Side-chain changes in a minibinder for phosphoenolpyruvate--glycerone phosphotransferase

The target was phosphoenolpyruvate--glycerone phosphotransferase from Bacillales, possibly a single domain of it: MTQKVGIIIVSHSFQIGEGVKVLIDQVIEDVPISLACGTEDNDIGTSIEKIQGAIEQVASDSGAIIFYDLGSAKMNAEMAIELLESSSIRIAEEIPVVEGSYIAAVESNLGKSLEEIMSSLEKIKINM

The starting binder was: MSLEEFLLLVALGLQAAYDADDDEFVERIERAIEAIEDPRAKRIGRKLLRILRRNMPERRRARQ

Predicted complex (target, then binder):
Amino acid sequence: MTQKVGIIIVSHSFQIGEGVKVLIDQVIEDVPISLACGTEDNDIGTSIEKIQGAIEQVASDSGAIIFYDLGSAKMNAEMAIELLESSSIRIAEEIPVVEGSYIAAVESNLGKSLEEIMSSLEKIKINM
Amino acid sequence: MSLEEFLLLVALGLQAAYDADDDEFVERIERAIEAIEDPRAKRIGRKLLRILRRNMPERRRARQ
Repeated sequence: MTQKVGIIIVSHSFQIGEGVKVLIDQVIEDVPISLACGTEDNDIGTSIEKIQGAIEQVASDSGAIIFYDLGSAKMNAEMAIELLESSSIRIAEEIPVVEGSYIAAVESNLGKSLEEIMSSLEKIKINM
Repeated sequence: MSLEEFLLLVALGLQAAYDADDDEFVERIERAIEAIEDPRAKRIGRKLLRILRRNMPERRRARQ
């Protein structure tokens, strides 16, 4: 049994992360989705430790993709990946978090590989 | 403390230096990384520092 590519949503705001997940959950049920939103105290910002936990929630040999809202979230995601020494976690750089995570969830639900999904996301990056 | 806990503290320190735009603090953290005896941990610490340095120029442009 092959687990599907996981979706990780990193946002400075709990409300943004929750909103994106609710949108995806309306149409996709079998894709692993985790959130890392807000600081450890749930203020505006991101937490390296929350991102580590979110990676572990969806970790599999199939990999996962991190989507983020603002620039400092990228740095913290990179550090979390390095601390976990994860090899199958990609960051969707310069890709809109809502549109990107939705497309990735749809394609993951279809059983596409990490590399196939990343290839599709490059098309959005070019149009943005 | 464990090596994993120490490396997390290094990452959090780098995050704090990034937030404060504090080059002197980054240099102190770099010296702490280079003092790590375990080769695997030193490599991870160096990678964390590289991540910070890749991201620091973007931060400075956004503030100007």

Every structure and outcome here came from computational prediction, not from an experiment.

Carrying Leu48Val, the binder was predicted to attach far less firmly than the starting design. Leu48, in the binder's third helix, had rested against the target's Met79 and Leu83, and with valine no reliable complex emerged. Valine is shorter and branches near the backbone, so it probably filled this hydrophobic patch poorly. The starting sequence remained the working design.

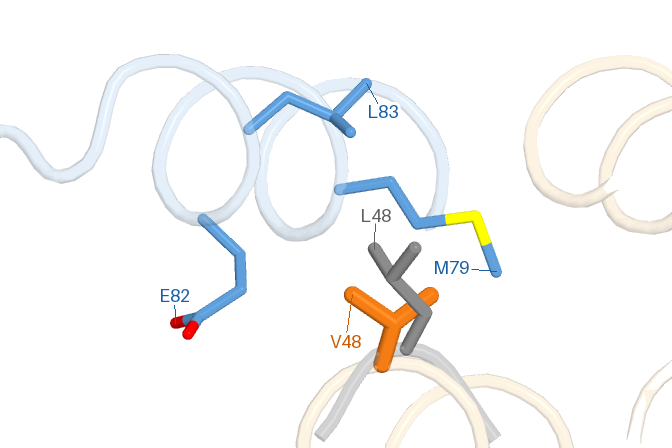
Leu48Val overlaid on the earlier pose near the target's Met79, Glu82 and Leu83, with the old side chain gray, the new one orange and target residues blue. Here and below, any dashes link polar atoms that lie close in one sampled model; the description keeps to bonds found in a majority of the models.

With Arg40Thr and Leu52Glu, the binder was expected to bind much less avidly. Arg40 had formed a salt bridge with the target's Glu85, while Leu52 had grazed its Met75 and Met79. The variant could not be placed with confidence and was dropped. Losing the ion pair or putting a carboxylate beside the methionines could have been responsible.

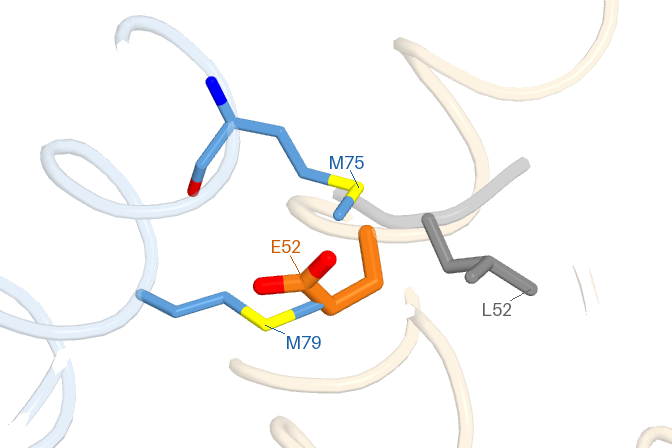
Leu52Glu superimposed on the earlier pose beside the target's Met75 and Met79.

Ile44Ala with Glu58Arg brought a large predicted impairment. Ile44 had leaned on the target's Glu85 and Glu58 had brushed its Lys74, but neither replacement kept a steady contact. The binder's Arg40 also lost its salt bridge to Glu85, although its Gln15 and Leu52 gained packing on the target's Asn76 and Met75, respectively. Ile44 may have supported that edge of the interface, and arginine may have been unwelcome near a lysine. Neither change was kept.

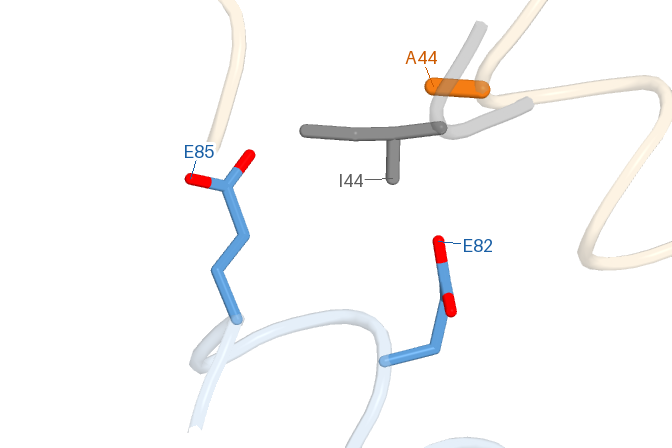
Ile44Ala with the target's Glu82 and Glu85.

With Lys47Tyr and Leu52Val in place, the modelled binding was far worse, and the pair was discarded. Lys47 had both lain against the target's Glu82 and paired with its charge, which tyrosine cannot do. Valine at 52 also put a weaker helix former beside the target's methionines. With no dependable pose, the two effects could not be separated.

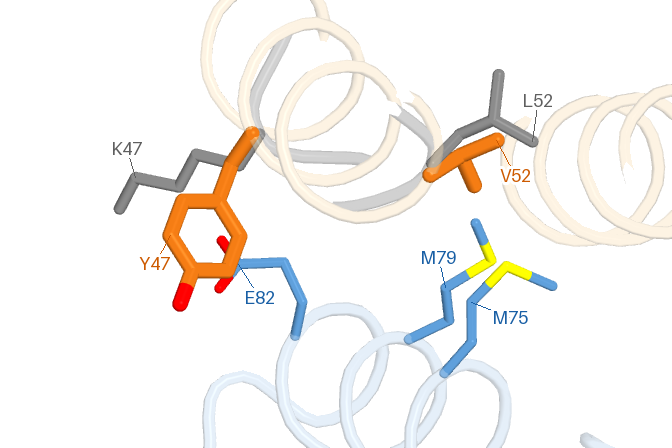
Lys47Tyr and Leu52Val laid over the earlier pose, with the target's Met75, Met79 and Glu82.

Relative to the working design, Ala11Leu with Asn55Phe greatly weakened the predicted association. Ala11, in the first helix, had sat just within reach of the target's Ile48, Met79 and Leu83, where leucine may have been too bulky. Asn55 had packed against the target's Met75 and hydrogen-bonded to its Glu78, a bond that phenylalanine's ring cannot make. This variant also lacked a credible pose and was set aside.

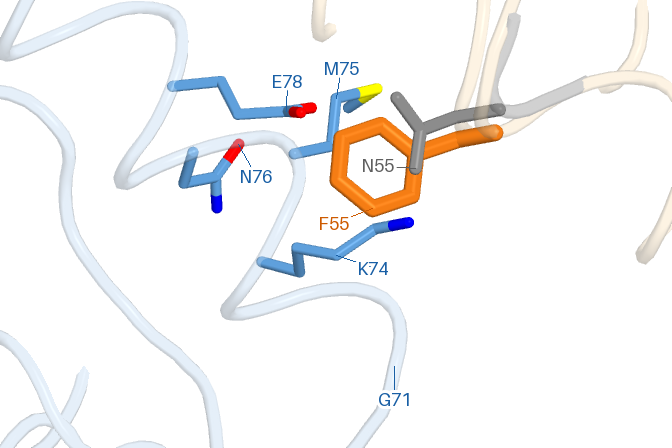
Asn55Phe overlaid on the earlier pose among the target's Gly71, Lys74, Met75, Asn76 and Glu78.

Carrying Leu52Ala and Asn55His, the binder was predicted to attach more firmly. Ala52 skimmed the target's Met75 and Met79 much as leucine had. His55 kept the Glu78 hydrogen bond and the Met75 packing, and also reached the target's Lys74. An imidazole offers both a donor and a flat packing surface, which plausibly suited this spot, though the alanine may have contributed too. This became the working design.

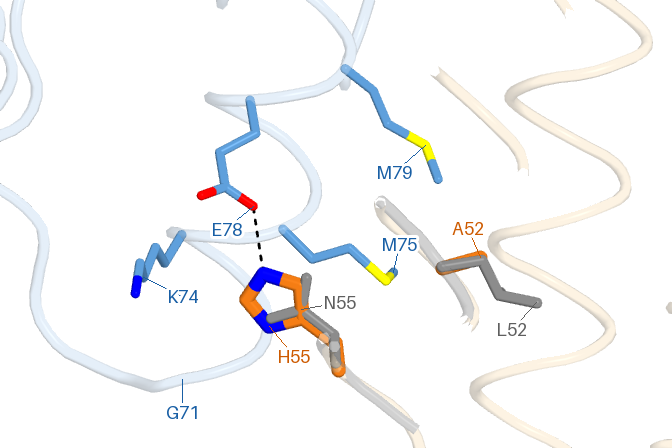
Asn55His and Leu52Ala with the target's Gly71, Lys74, Met75, Glu78 and Met79.

With Val10Ile, the binder was expected to bind about as before. Neither side chain at this first-helix position engaged the target consistently. The binder's Arg40 picked up some packing against the target's Glu85, to no evident benefit, and valine stayed.

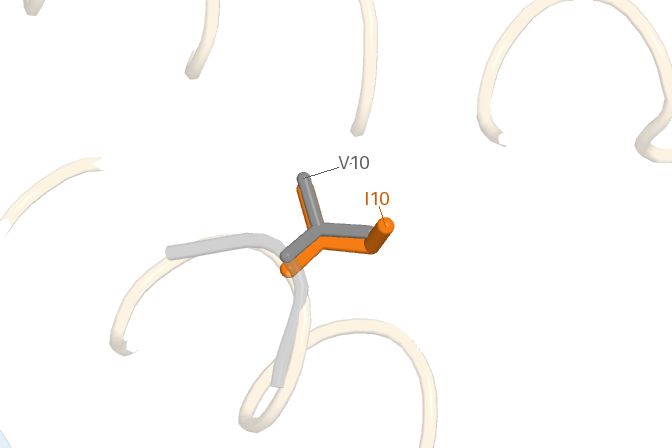
Val10Ile, with no target residue close enough to draw.

Phe6Arg with Val26Ala gave a severe predicted impairment and was not carried forward. These positions, in the first and second helices, had no lasting target contact before or after, so the contacts did not explain the result. Removing hydrophobic bulk may have loosened the binder's own fold.

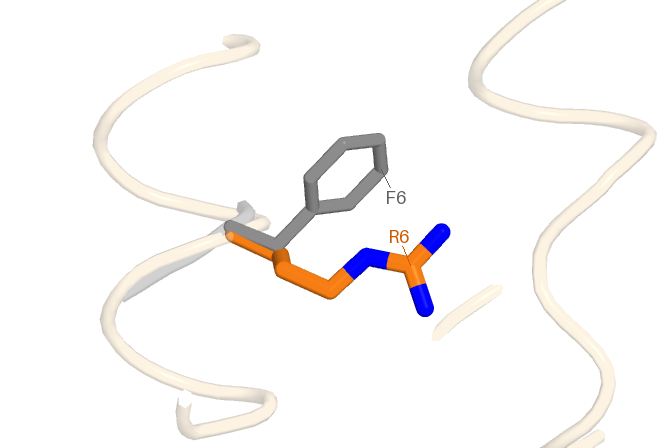
Phe6Arg, with no target residue within drawing range.

With Ser2Thr and Leu12Gln in place, the modelled binding was better. Position 2, in the N-terminal loop, stayed clear of the target. Leu12 had grazed the target's Ile48, whereas Gln12 lightly touched both Ile48 and Glu49, and the binder's Leu8 gained packing on Ile48. A polar amide may have suited this partly charged rim, but neither change was tested alone. Both entered the working design.

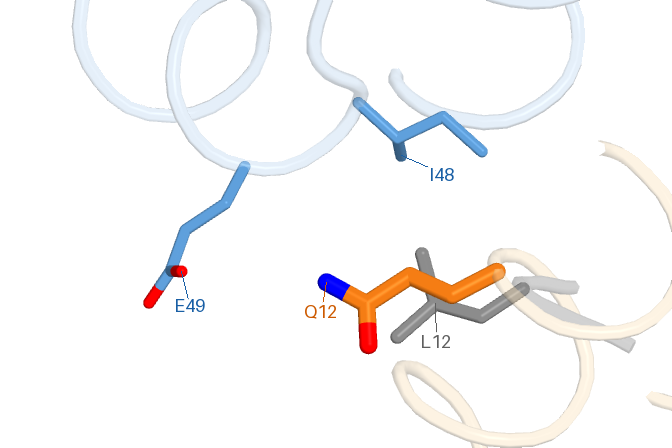
Leu12Gln beside the target's Ile48 and Glu49.

Relative to that design, Leu48Tyr sharply weakened the predicted association. Leucine's fit against the target's Met79 and Leu83 gave way to a complex too uncertain to interpret. Since the smaller valine had also fared badly, this patch seemed to select for leucine's size and shape, and leucine was retained.

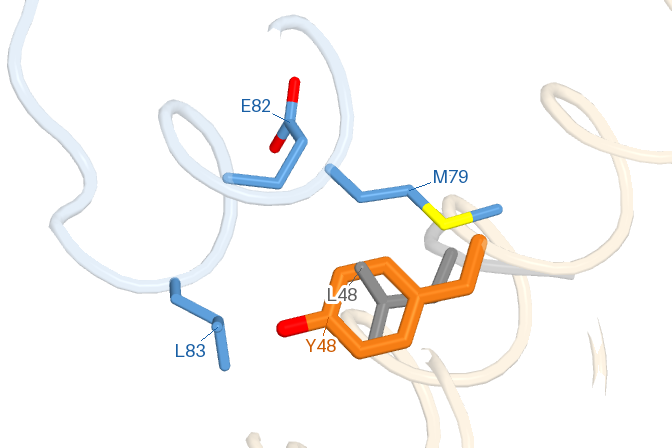
Leu48Tyr with the target's Met79, Glu82 and Leu83.

Carrying Arg40His, the binder was predicted to attach with about equal firmness. Histidine replaced the salt bridge to the target's Glu85 with a hydrogen bond and packing, while the binder's Leu8 lost its contact with the target's Ile48. A formal ion pair therefore seemed dispensable here, at least when Glu85 still had a partner. The working design kept arginine.

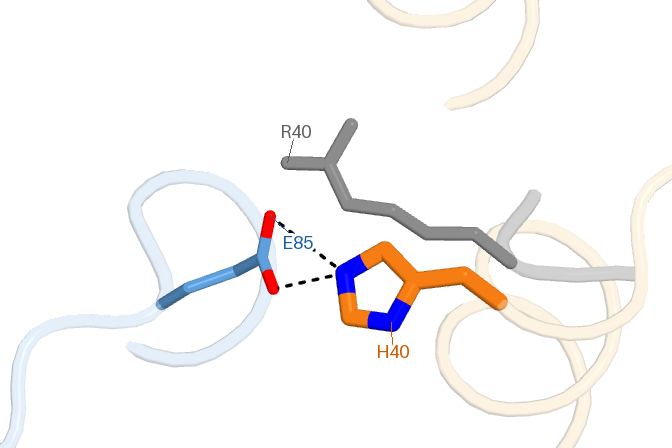
Arg40His next to the target's Glu85.

With Ile44Asn and His55Ile, the binder was expected to bind far less avidly. Asparagine removed the hydrophobic side chain that had rested on the target's Glu85. Isoleucine took away the ring that had met its Lys74 and Met75, and could offer Glu78 no hydrogen bond. Either loss might explain why no trustworthy pose was found, and the variant was dropped.

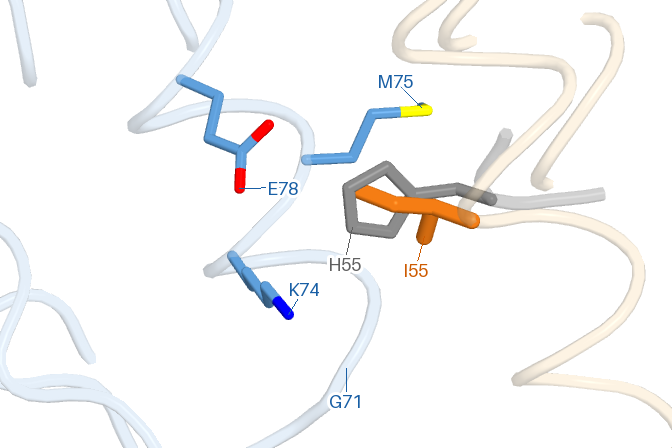
His55Ile among the target's Gly71, Lys74, Met75 and Glu78.

His55Gln on its own was a predicted impairment. Glutamine preserved the hydrogen bond to the target's Glu78 and the packing on Met75, but lost Lys74, leaving the same contacts asparagine had made. This suggested that the ring added something beyond its hydrogen bond, and histidine stayed.

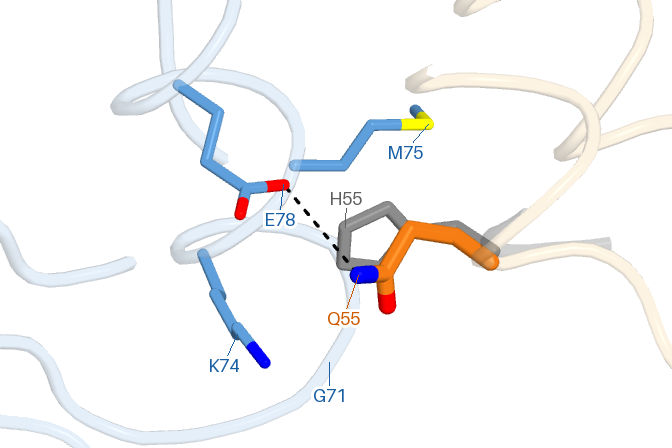
His55Gln with the target's Gly71, Lys74, Met75 and Glu78.

With Leu8Arg and His55Trp in place, the modelled binding was worse. Leu8 had packed against the target's Ile48 and Glu49, while arginine kept Glu49, lost Ile48 and hydrogen-bonded to the target's Gln52. Trp55 reproduced histidine's contacts with Lys74, Met75 and Glu78. The cost may have come from arginine, though the Ile48 contact had been lost harmlessly before, or from a poorer fit of the larger indole. Neither was adopted.

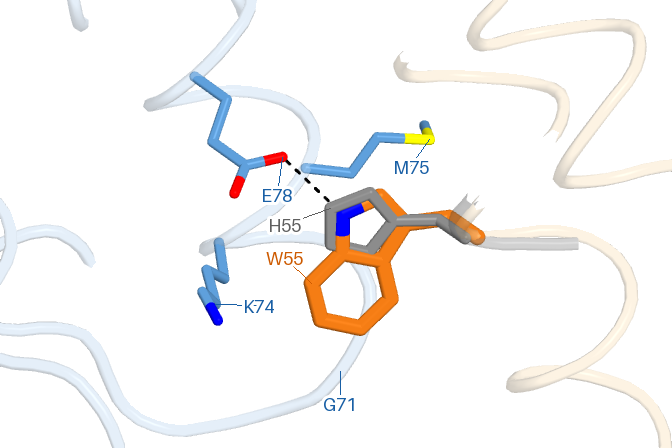
His55Trp alongside the target's Gly71, Lys74, Met75 and Glu78.

Relative to the working design, Glu27Asp left the predicted association essentially unaltered. It shortened an acidic side chain in the second helix, with no steady target contact in either form. The binder's Leu8 again slipped off the target's Ile48 without apparent cost. Glutamate was retained.

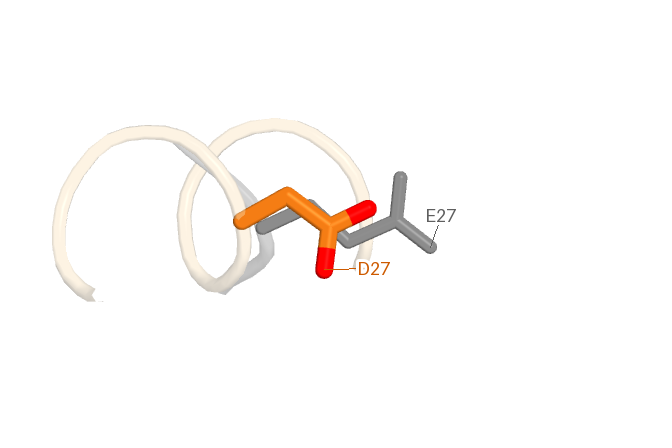
Glu27Asp, with no target residue near enough to show.

Carrying Pro57Asp, the binder was predicted to attach more firmly. Neither residue made a stable contact with the target, so the interface offered no direct explanation. Proline lacks a backbone amide hydrogen, and replacing it may have steadied the third helix just beyond the binder's His55. The change was kept.

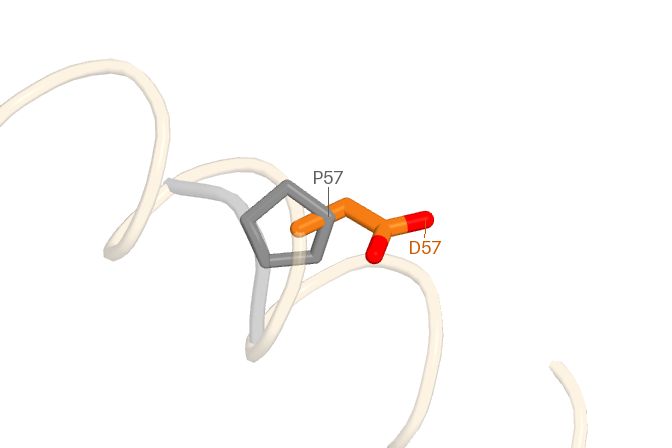
Pro57Asp, with no target residue close enough to appear.

The best design overall combined Ser2Thr, Leu12Gln, Leu52Ala, Asn55His and Pro57Asp. It had a confidently modelled interface and was predicted to bind far better than the starting design.

Its sequence was: MTLEEFLLLVAQGLQAAYDADDDEFVERIERAIEAIEDPRAKRIGRKLLRIARRHMDERRRARQ

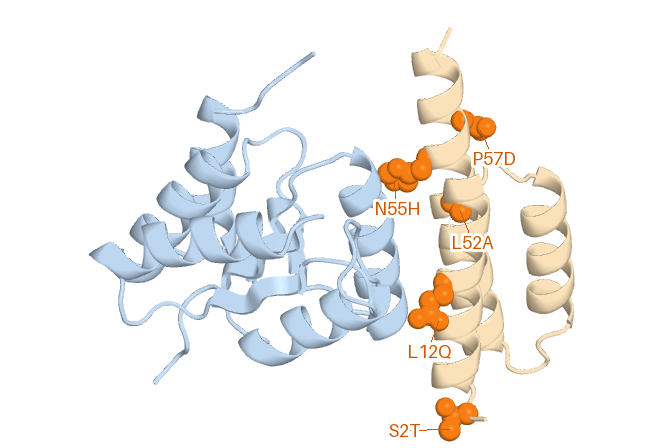
The final complex, with the target pale blue, the binder pale orange and the side chains that differ from the start as orange spheres.

Taken together, the predictions favored a binder that covered the target's Met75, Met79 and Leu83 with well-fitted nonpolar side chains. The binder's Leu48 was the clearest requirement, tolerating neither valine nor tyrosine. Its Leu14, Tyr18 and Ile51 completed that surface but were never varied. Elsewhere on the first helix, Leu8 rested on the target's Glu49, and Gln15 packed among its Ile48, Met75 and Asn76 and hydrogen-bonded to the backbone of its Thr46.

Around this patch, the models favored positive or hydrogen-bonding partners for the target's glutamates: Arg54 for Glu78, Lys47 for Glu82, and arginine or histidine at 40 for Glu85, with Ile44 packed alongside. At binder position 55 they preferred histidine, which bonded to Glu78 while lying against the target's Lys74 and Met75. Alanine at 52 and glutamine at 12 suited the margins, and aspartate outperformed proline at 57.

The predictions argued most directly against resizing Leu48 or trading His55 for glutamine. More tentatively, since these changes came in pairs, they disfavored a purely nonpolar residue at 55, a small or polar one at 44, loss of the charge at 47, added bulk at 11, an acid at 52, and stripping hydrophobic residues that may hold the binder's own helices together.